The target is a bacterial DUF2442 domain-containing protein.

Target sequence: MSMLKIVDVKHLENYELQLVFNDETIVIVDLKNELDGPIFAPLRELNYFQSVSLDADTGTISWSNGADFAPEFLKELGKDSKVYQEAPAL

Starting nanobody, numbered sequentially along the chain: QVQLVESGGGLVQAGGSLKVSCAASGRLYRVMNMAWFRQAPGKEREFVSGISSDGGTVYADSVKGRFTISRDNTKNTVSLQMDSLKPEDTAVYYCAAHKGTLRPDLSPDDFDYWGQGTQVTVSS

Backbone model:
């Protein structure tokens, strides 16, 4: 049994990211309304938002200022997305 | 959107025990990492303990072995059992929720949702 992890991230448009999880779930999250407060507010600058990276040690996405999101939070948020897939086809 | 309400604070003598609780609501609560912070008069708010959505725990060194954080998702509560209390534990205790990962070096700036706080006073 393994922890939920993000294994791929792709910036799409604006504040949307496509995420692939280690359980093969694929979501598109829209983070536009999640970028409040001191650690997240800098991400409102789109050039900085686009610098998102995958941190293999934590298994989630992060930015250089230390902002990250828990994989479970992102997966639950992405269930509202237009391209939500649970256990994608091979 | 998460709403947090603390309860259970009060006055206790040094060496005593007290349990504070945080009632949580909202769709995303169950997938968020939760923490207790405290703020003594004239001091900055400091991390006390955290618990992940799947039950992992972190403690500040000053409370290790004395405090126990727990989470009951059937009751939507996070609790902090405080034993062997000292006068320096006197503070307002705040429940907080975090969208990011749980780390021992978390600061108040990392947390997105806060309760109103509950006062704990430890008399000598």
């Amino acid at each position: 049994m393994s922890m939920l992890k993000i294994v791929d991230v792709k910036h799409l448009e604006n504040y949307e990211l496509q995420l692939v999880f280690n359980d093969e779930t694929i979501v598109i999250v829209d983070l536009k309304n999640e970028l409040d407060g001191p650690i997240f507010a800098p991400l409102r600058e789109l050039n900085y938002f686009q610098s998102v990276s995958l941190d293999a040690d934590t298994g989630t996405i992060s930015w250089s200022n230390g902002a990250d999101f828990a994989p479970e939070f992102l997966k639950e948020l992405g269930k509202d997305s237009k391209v939500y897939q649970e256990a994608p086809a091979l | 959107q998460v709403q947090l309400v603390e309860s259970g604070g009060g006055l206790v003598q040094a060496g005593g025990s007290l349990k504070v609780s945080c009632a949580a609501s909202g769709r995303l609560y169950r997938v968020m990492n939760m923490a207790w912070f405290r703020q003594a008069p004239g001091k900055e708010r400091e991390f006390v303990s955290g618990i992940s959505s799947d039950g992992g725990t972190v403690y500040a060194d000053s409370v290790k072995g004395r405090f126990t954080i727990s989470r009951d998702n059937t009751k939507n509560t996070v609790s902090l059992q405080m034993d062997s209390l000292k006068p320096e534990d006197t503070a307002v205790y705040y429940c907080a929720a975090h969208k990011g990962t749980l780390r021992p070096d978390l600061s108040p700036d990392d947390f997105d949702y806060w309760g109103q706080g509950t006062q704990v006073t430890v008399s000598s």

All structures and binding effects here are computed rather than measured, and may be mistaken.

## Arg27 and Gly100

The binder's Arg27, in CDR1, forms salt bridges with target Glu76 and Asp80, while Gly100, in CDR3, grazes target Asp68, Phe69 and Ala70. What do Arg27Gln and Gly100Pro do together?

Predicted binding is far weaker than for the starting design, which remains the template, the best design so far. The mutant cannot be placed reliably, perhaps because it loses a charge, stiffens a loop, or both.

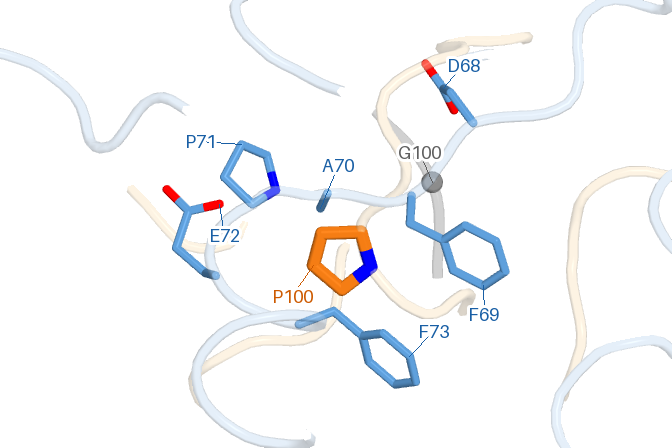
Gly100Pro laid onto the template's pose near target Asp68 to Phe73, with the old side chain gray, the new orange and target residues blue. Dashes in these pictures mark polar contacts in a single prediction; the text counts only contacts that most of the models share.

## Arg27 and Leu28

Binder Leu28, next to the salt-bridging Arg27, rests against target Phe73 and Glu76. How does Arg27Lys with Leu28Glu fare?

The mutant's predicted binding is weaker. Lys27 finds no lasting partner, and Glu28 sits near the target's similarly charged Glu34. Lost salt bridges, lost packing and repulsion could all contribute.

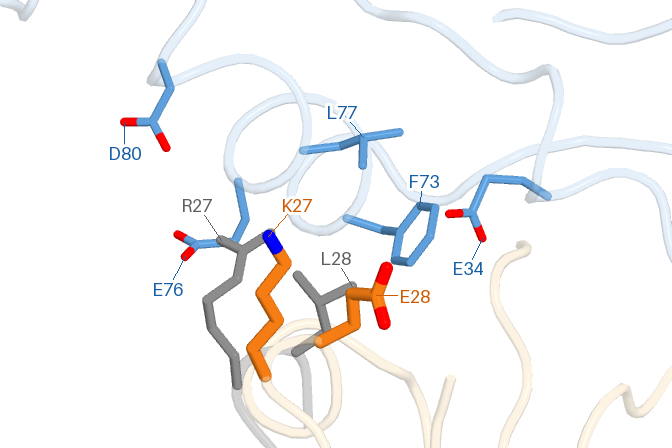
Leu28Glu and Arg27Lys with target Glu34, Phe73, Glu76, Leu77 and Asp80.

## Arg30

The binder's Arg30, in CDR1, makes no regular contact with the target. Does Arg30Ser matter?

Predicted binding hardly moves, so the template stays. Ser30 also stays clear of the target, although binder Lys99 gains packing against target Glu34. This arginine seems dispensable.

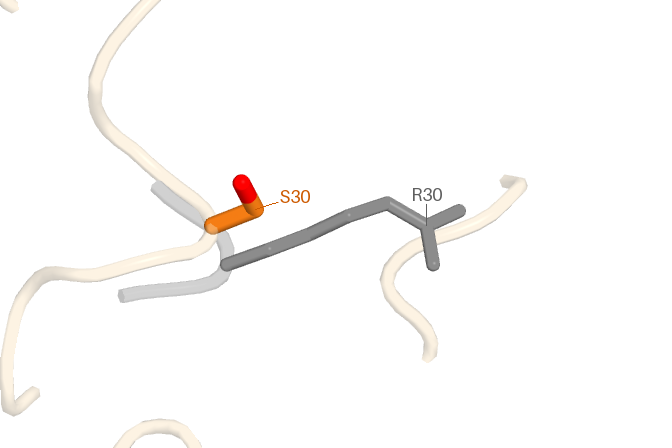
Arg30Ser, with no target residue close enough to draw.

## Arg103

In CDR3, the binder's Arg103 brushes target Gly66 and Asp68. What comes of Arg103Lys?

Predicted binding is about the same, and the substitution is not kept. Lys103 hydrogen-bonds to the Gly66 backbone and forms a salt bridge with Asp68, but new polar contacts may only repay the cost of shedding water.

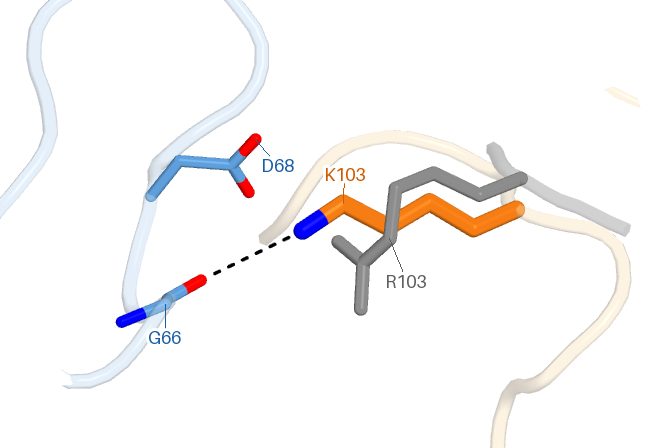
Arg103Lys beside target Gly66 and Asp68.

## Gly100 and Asp109

Binder Gly100 skims target Asp68 to Ala70, and Asp109, also in CDR3, leans on target Pro38. What follows from Gly100Tyr with Asp109Asn?

The result is much weaker predicted binding, with no trustworthy pose. A ring may not fit where glycine sat, though the two substitutions cannot be separated here.

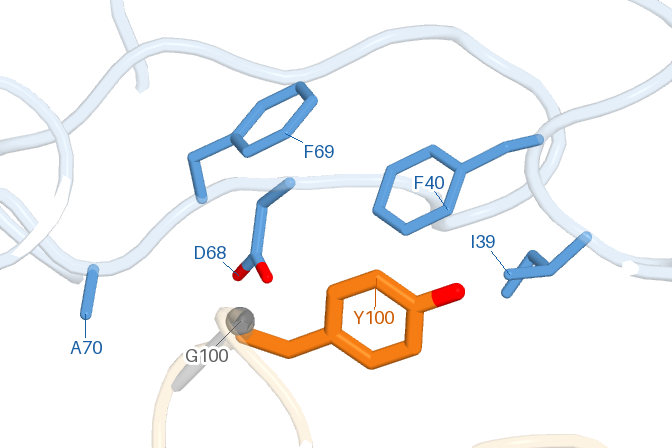
Gly100Tyr near target Ile39, Phe40 and Asp68 to Ala70.

## Ser53 and Lys99

The binder's Ser53, in CDR2, lightly touches target Glu72. Its Lys99, in CDR3, lies against target Phe40, Phe69 and Phe73, forms a salt bridge with Glu34, and hydrogen-bonds to the backbones of Glu34 and Ala70. How do Ser53His and Lys99Ile perform?

Predicted binding is far weaker, and the pose is uncertain. Isoleucine is hydrophobic but has no amine to offer Glu34, a plausible cause, although His53 may share the blame.

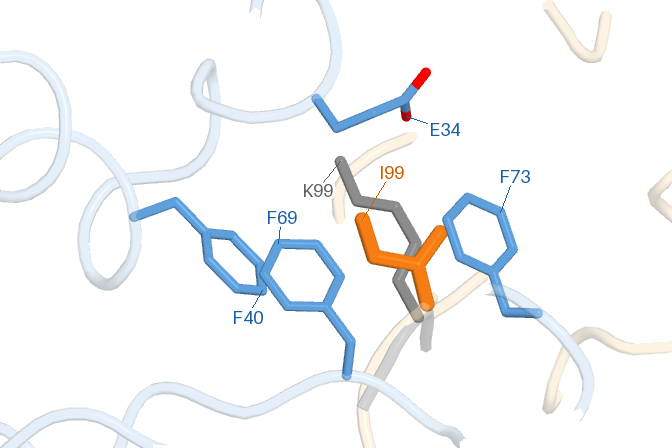
Lys99Ile among target Glu34, Phe40, Phe69 and Phe73.

## Val31 and Asp109

Binder Val31, in CDR1, nestles against target Glu72, Phe73 and Glu76, while Asp109 meets target Pro38. What is the effect of Val31Thr plus Asp109Asn?

This pair makes predicted binding weaker. Both new residues keep the old partners, so the contacts do not explain the loss. Threonine's hydroxyl may suit Phe73 less well than valine's methyl group.

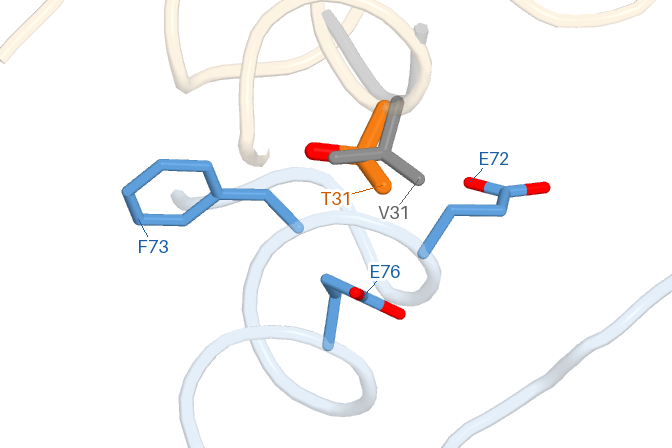
Val31Thr against target Glu72, Phe73 and Glu76.

## Arg27 and Thr101

The binder's Arg27 pairs with target Glu76 and Asp80. Its Thr101, in CDR3, presses against target Asp68 and hydrogen-bonds to it through both backbone and side chain. Where do Arg27Ile and Thr101Lys lead?

They lead to far weaker predicted binding and no dependable placement. Isoleucine cannot form salt bridges, and lysine, despite complementing Asp68 in charge, probably cannot reproduce threonine's close fit.

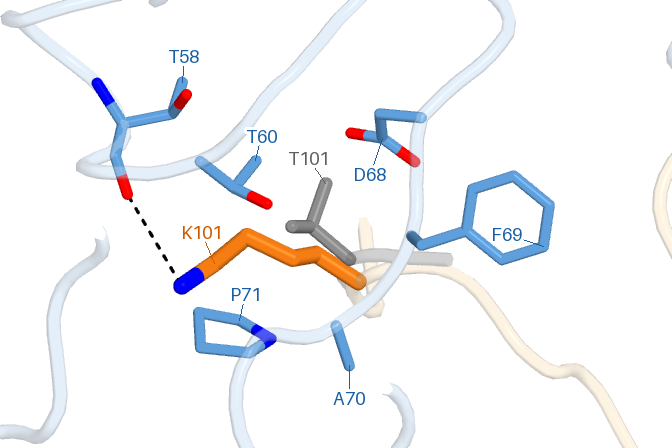
Thr101Lys near target Thr58, Thr60 and Asp68 to Pro71.

## His98 and Arg103

In CDR3, binder His98 just reaches target Asp68, and Arg103 grazes target Gly66 and Asp68. What about His98Asn with Arg103Thr?

Predicted binding comes out weaker. Neither new residue holds a target contact, and binder Asp109 loses target Pro38, though binder Leu28 gains target Leu77. Light contacts may help position CDR3.

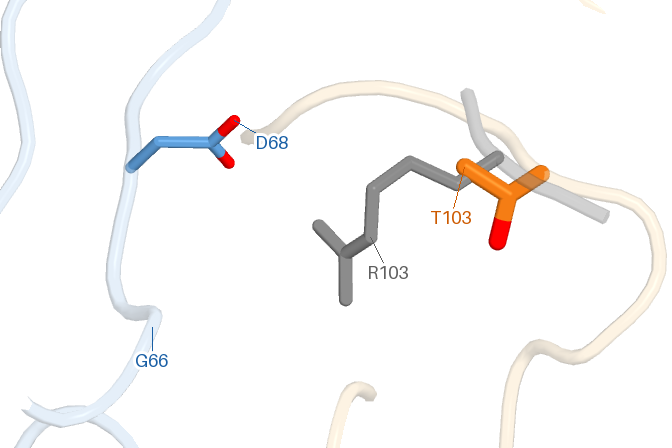
Arg103Thr with target Gly66 and Asp68.

## Gly100

Binder Gly100 passes close to target Asp68, Phe69 and Ala70. What does Gly100Glu do alone?

This one substitution leaves predicted binding far weaker, without a credible pose. Since the proline and tyrosine mutants fared similarly, limited room or a need for glycine's flexibility seems likelier than charge alone.

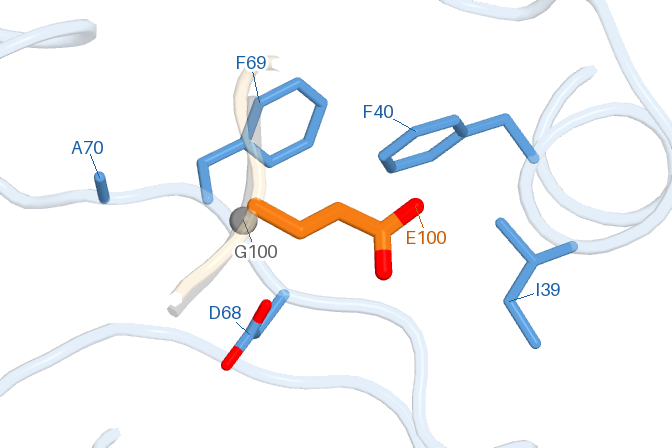
Gly100Glu near target Ile39, Phe40 and Asp68 to Ala70.

## Met32 and Val58

The binder's Met32, in CDR1, lies against target Phe73, whereas Val58, in CDR2, has no steady partner on the target. How does Met32Leu with Val58Ile compare?

Predicted binding is stronger, and this mutant becomes the template. Leu32 still meets Phe73, and Ile58 remains out of contact. The less flexible leucine may fit the ring better, but either substitution could be responsible.

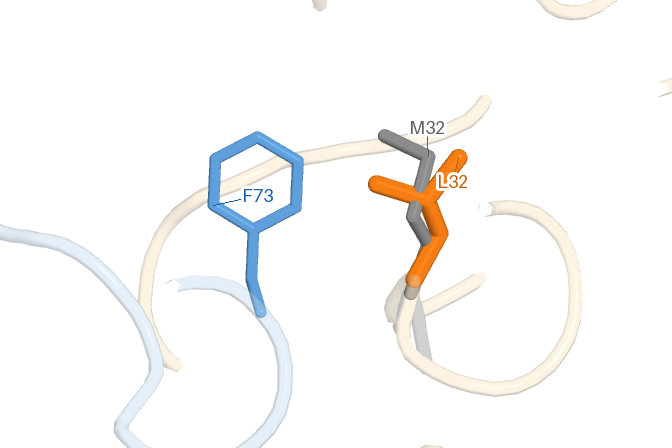
Met32Leu beside target Phe73.

## Asn33

The binder's Asn33, in CDR1, makes glancing contact with target Ala70. What happens with Asn33Arg?

Predicted binding becomes much weaker, and no pose is convincing. Although target Glu72 is nearby, arginine may be too large for this spot.

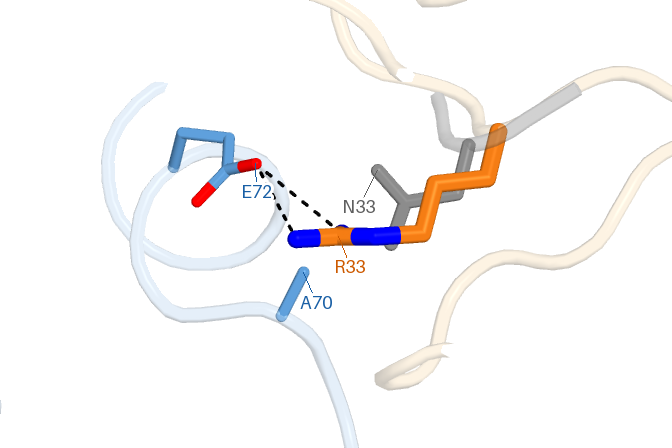
Binder Asn33Arg near target Ala70 and Glu72.

## Gly100 and Tyr113

Binder Gly100 borders target Asp68 to Ala70, and Tyr113, at the end of CDR3, brushes target Glu34. How do Gly100Asn and Tyr113Gly turn out?

The mutant shows far weaker predicted binding and cannot be positioned with confidence. This fits a need for glycine at 100, though losing the tyrosine could also unsettle the loop.

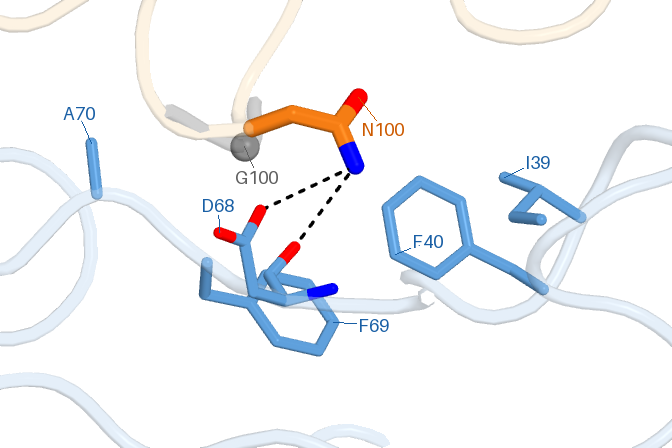
Gly100Asn near target Ile39, Phe40 and Asp68 to Ala70.

## Asp109

The binder's Asp109 rests on target Pro38. What does Asp109Val bring?

Predicted binding is essentially unchanged, and the template keeps its aspartate. Val109 still touches Pro38, while binder Arg103 gains a salt bridge with target Asp68. The charge at 109 appears unnecessary.

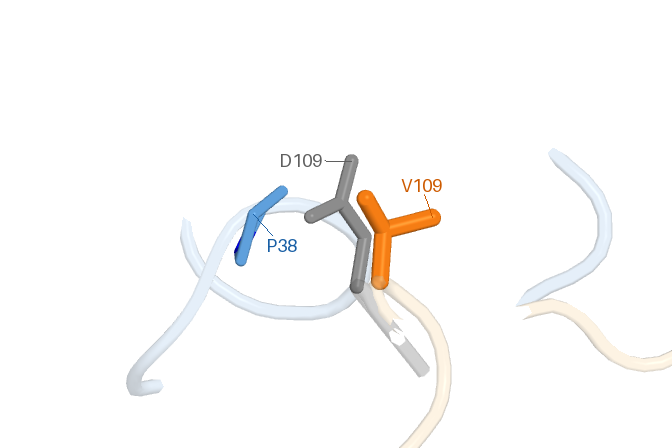
Asp109Val against target Pro38.

## Leu32 and Lys99

Binder Leu32 contacts target Phe73, while Lys99 runs past target Phe40, Phe69 and Phe73 to Glu34. What do Leu32Pro and Lys99Phe yield?

Far weaker predicted binding results, with no reliable pose. Phenylalanine might seem suited to aromatic neighbors, but it cannot pair with Glu34, and proline may distort CDR1.

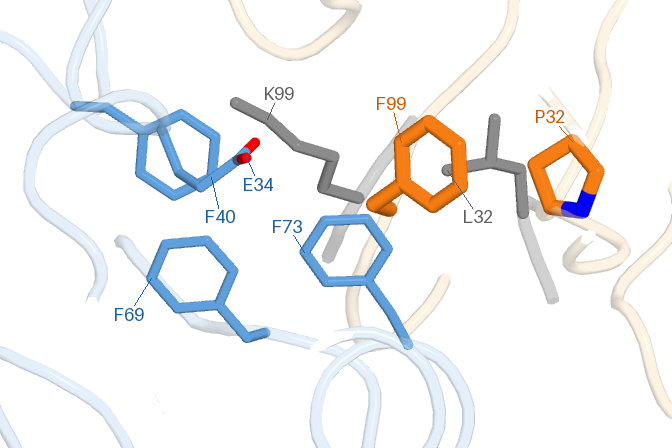
Lys99Phe and Leu32Pro laid onto the template's pose, with target Glu34, Phe40, Phe69 and Phe73.

## Ser53 and Lys99

Binder Ser53 grazes target Glu72, and Lys99 links target Glu34 with the three phenylalanines. What is the outcome of Ser53Arg with Lys99Arg?

Predicted binding is far weaker, and the placement is doubtful. Position 99 keeps its charge, so lysine's slim shape may matter too, unless Arg53 causes the damage.

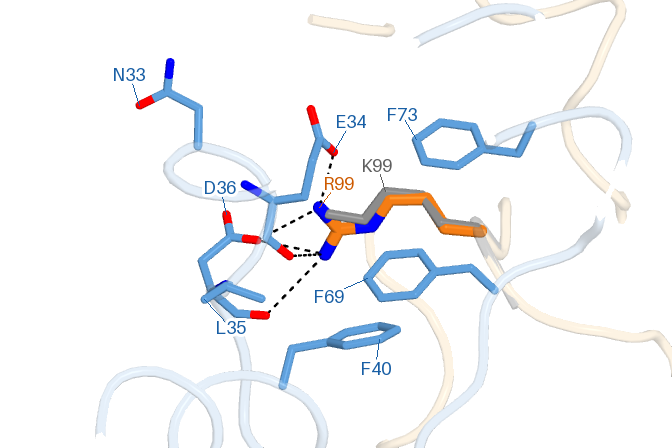
Lys99Arg near target Asn33 to Asp36, Phe40, Phe69 and Phe73.

## Phe111

The binder's Phe111, in CDR3, has no persistent contact with the target. Does Phe111Val make a difference?

It gives stronger predicted binding and is carried into the template. Val111 only skims target Pro38, which hardly explains the gain. The smaller side chain may let CDR3 settle differently.

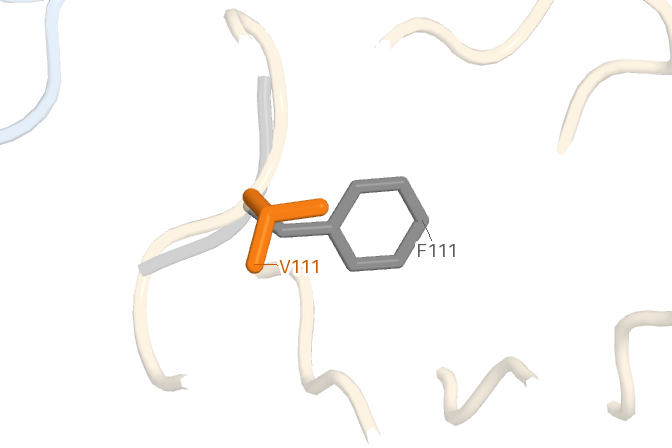
Phe111Val, with no target residue near enough to show.

## Asn33 and Asp109

Binder Asn33 lightly touches target Ala70. Asp109 sits against target Pro38 and, in this template, shares a backbone hydrogen bond with target Ile39. How does Asn33Thr with Asp109Val fare?

Predicted binding is stronger, and both substitutions are kept. Thr33 has no regular target contact, and Val109 retains the Ile39 bond but not the Pro38 packing, so the contacts leave the gain unexplained. Asp109Val alone was neutral earlier, which suggests a role for Thr33 or for the newly present Val111.

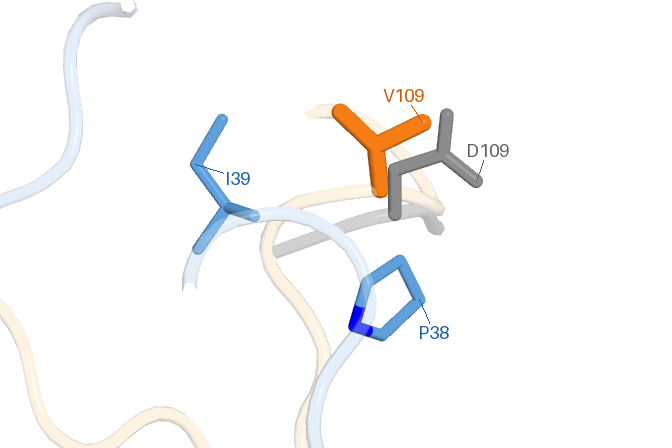
Asp109Val with target Pro38 and Ile39.

## What the target wants

The best design carries Met32Leu, Asn33Thr, Val58Ile, Asp109Val and Phe111Val. Its predicted binding is far stronger than the starting nanobody's, and its interface is modelled with confidence.

Final sequence: QVQLVESGGGLVQAGGSLKVSCAASGRLYRVLTMAWFRQAPGKEREFVSGISSDGGTIYADSVKGRFTISRDNTKNTVSLQMDSLKPEDTAVYYCAAHKGTLRPDLSPVDVDYWGQGTQVTVSS

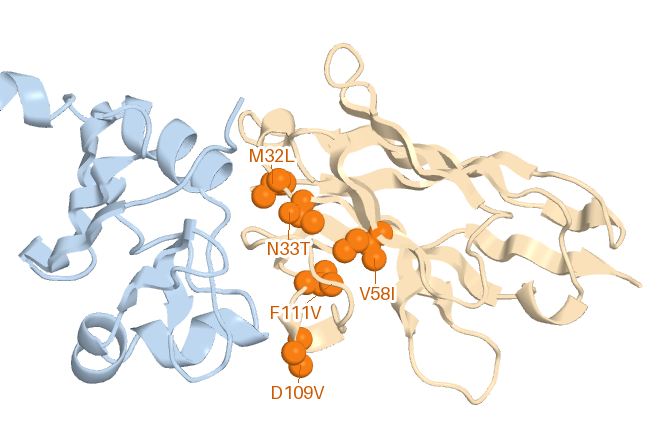
The final complex, target pale blue and binder pale orange, with side chains that differ from the start as orange spheres.

The predictions favor a CDR3 built around Lys99, Gly100 and Thr101. Lysine lays its chain against target Phe40, Phe69 and Phe73 and offers its charge to Glu34, glycine allows a close approach, and threonine hydrogen-bonds to target Asp68. Binder Arg103 adds a salt bridge to Asp68, Val109 a backbone bond to target Ile39, and Asp112 packing against Phe40.

In CDR1, they favor hydrophobic Leu28, Val31 and Leu32 around target Phe73. Binder Arg27 is less certain: every mutant replacing it had weaker predicted binding, but each carried another substitution, and its salt bridges are absent from the final model.

Modest side chains appear to suit binder positions 33 and 111. The predictions argue against any side chain at 100, arginine at 33 and, on the evidence of paired substitutions only, replacing Lys99 or Thr101 or putting polar residues at 28 and 31.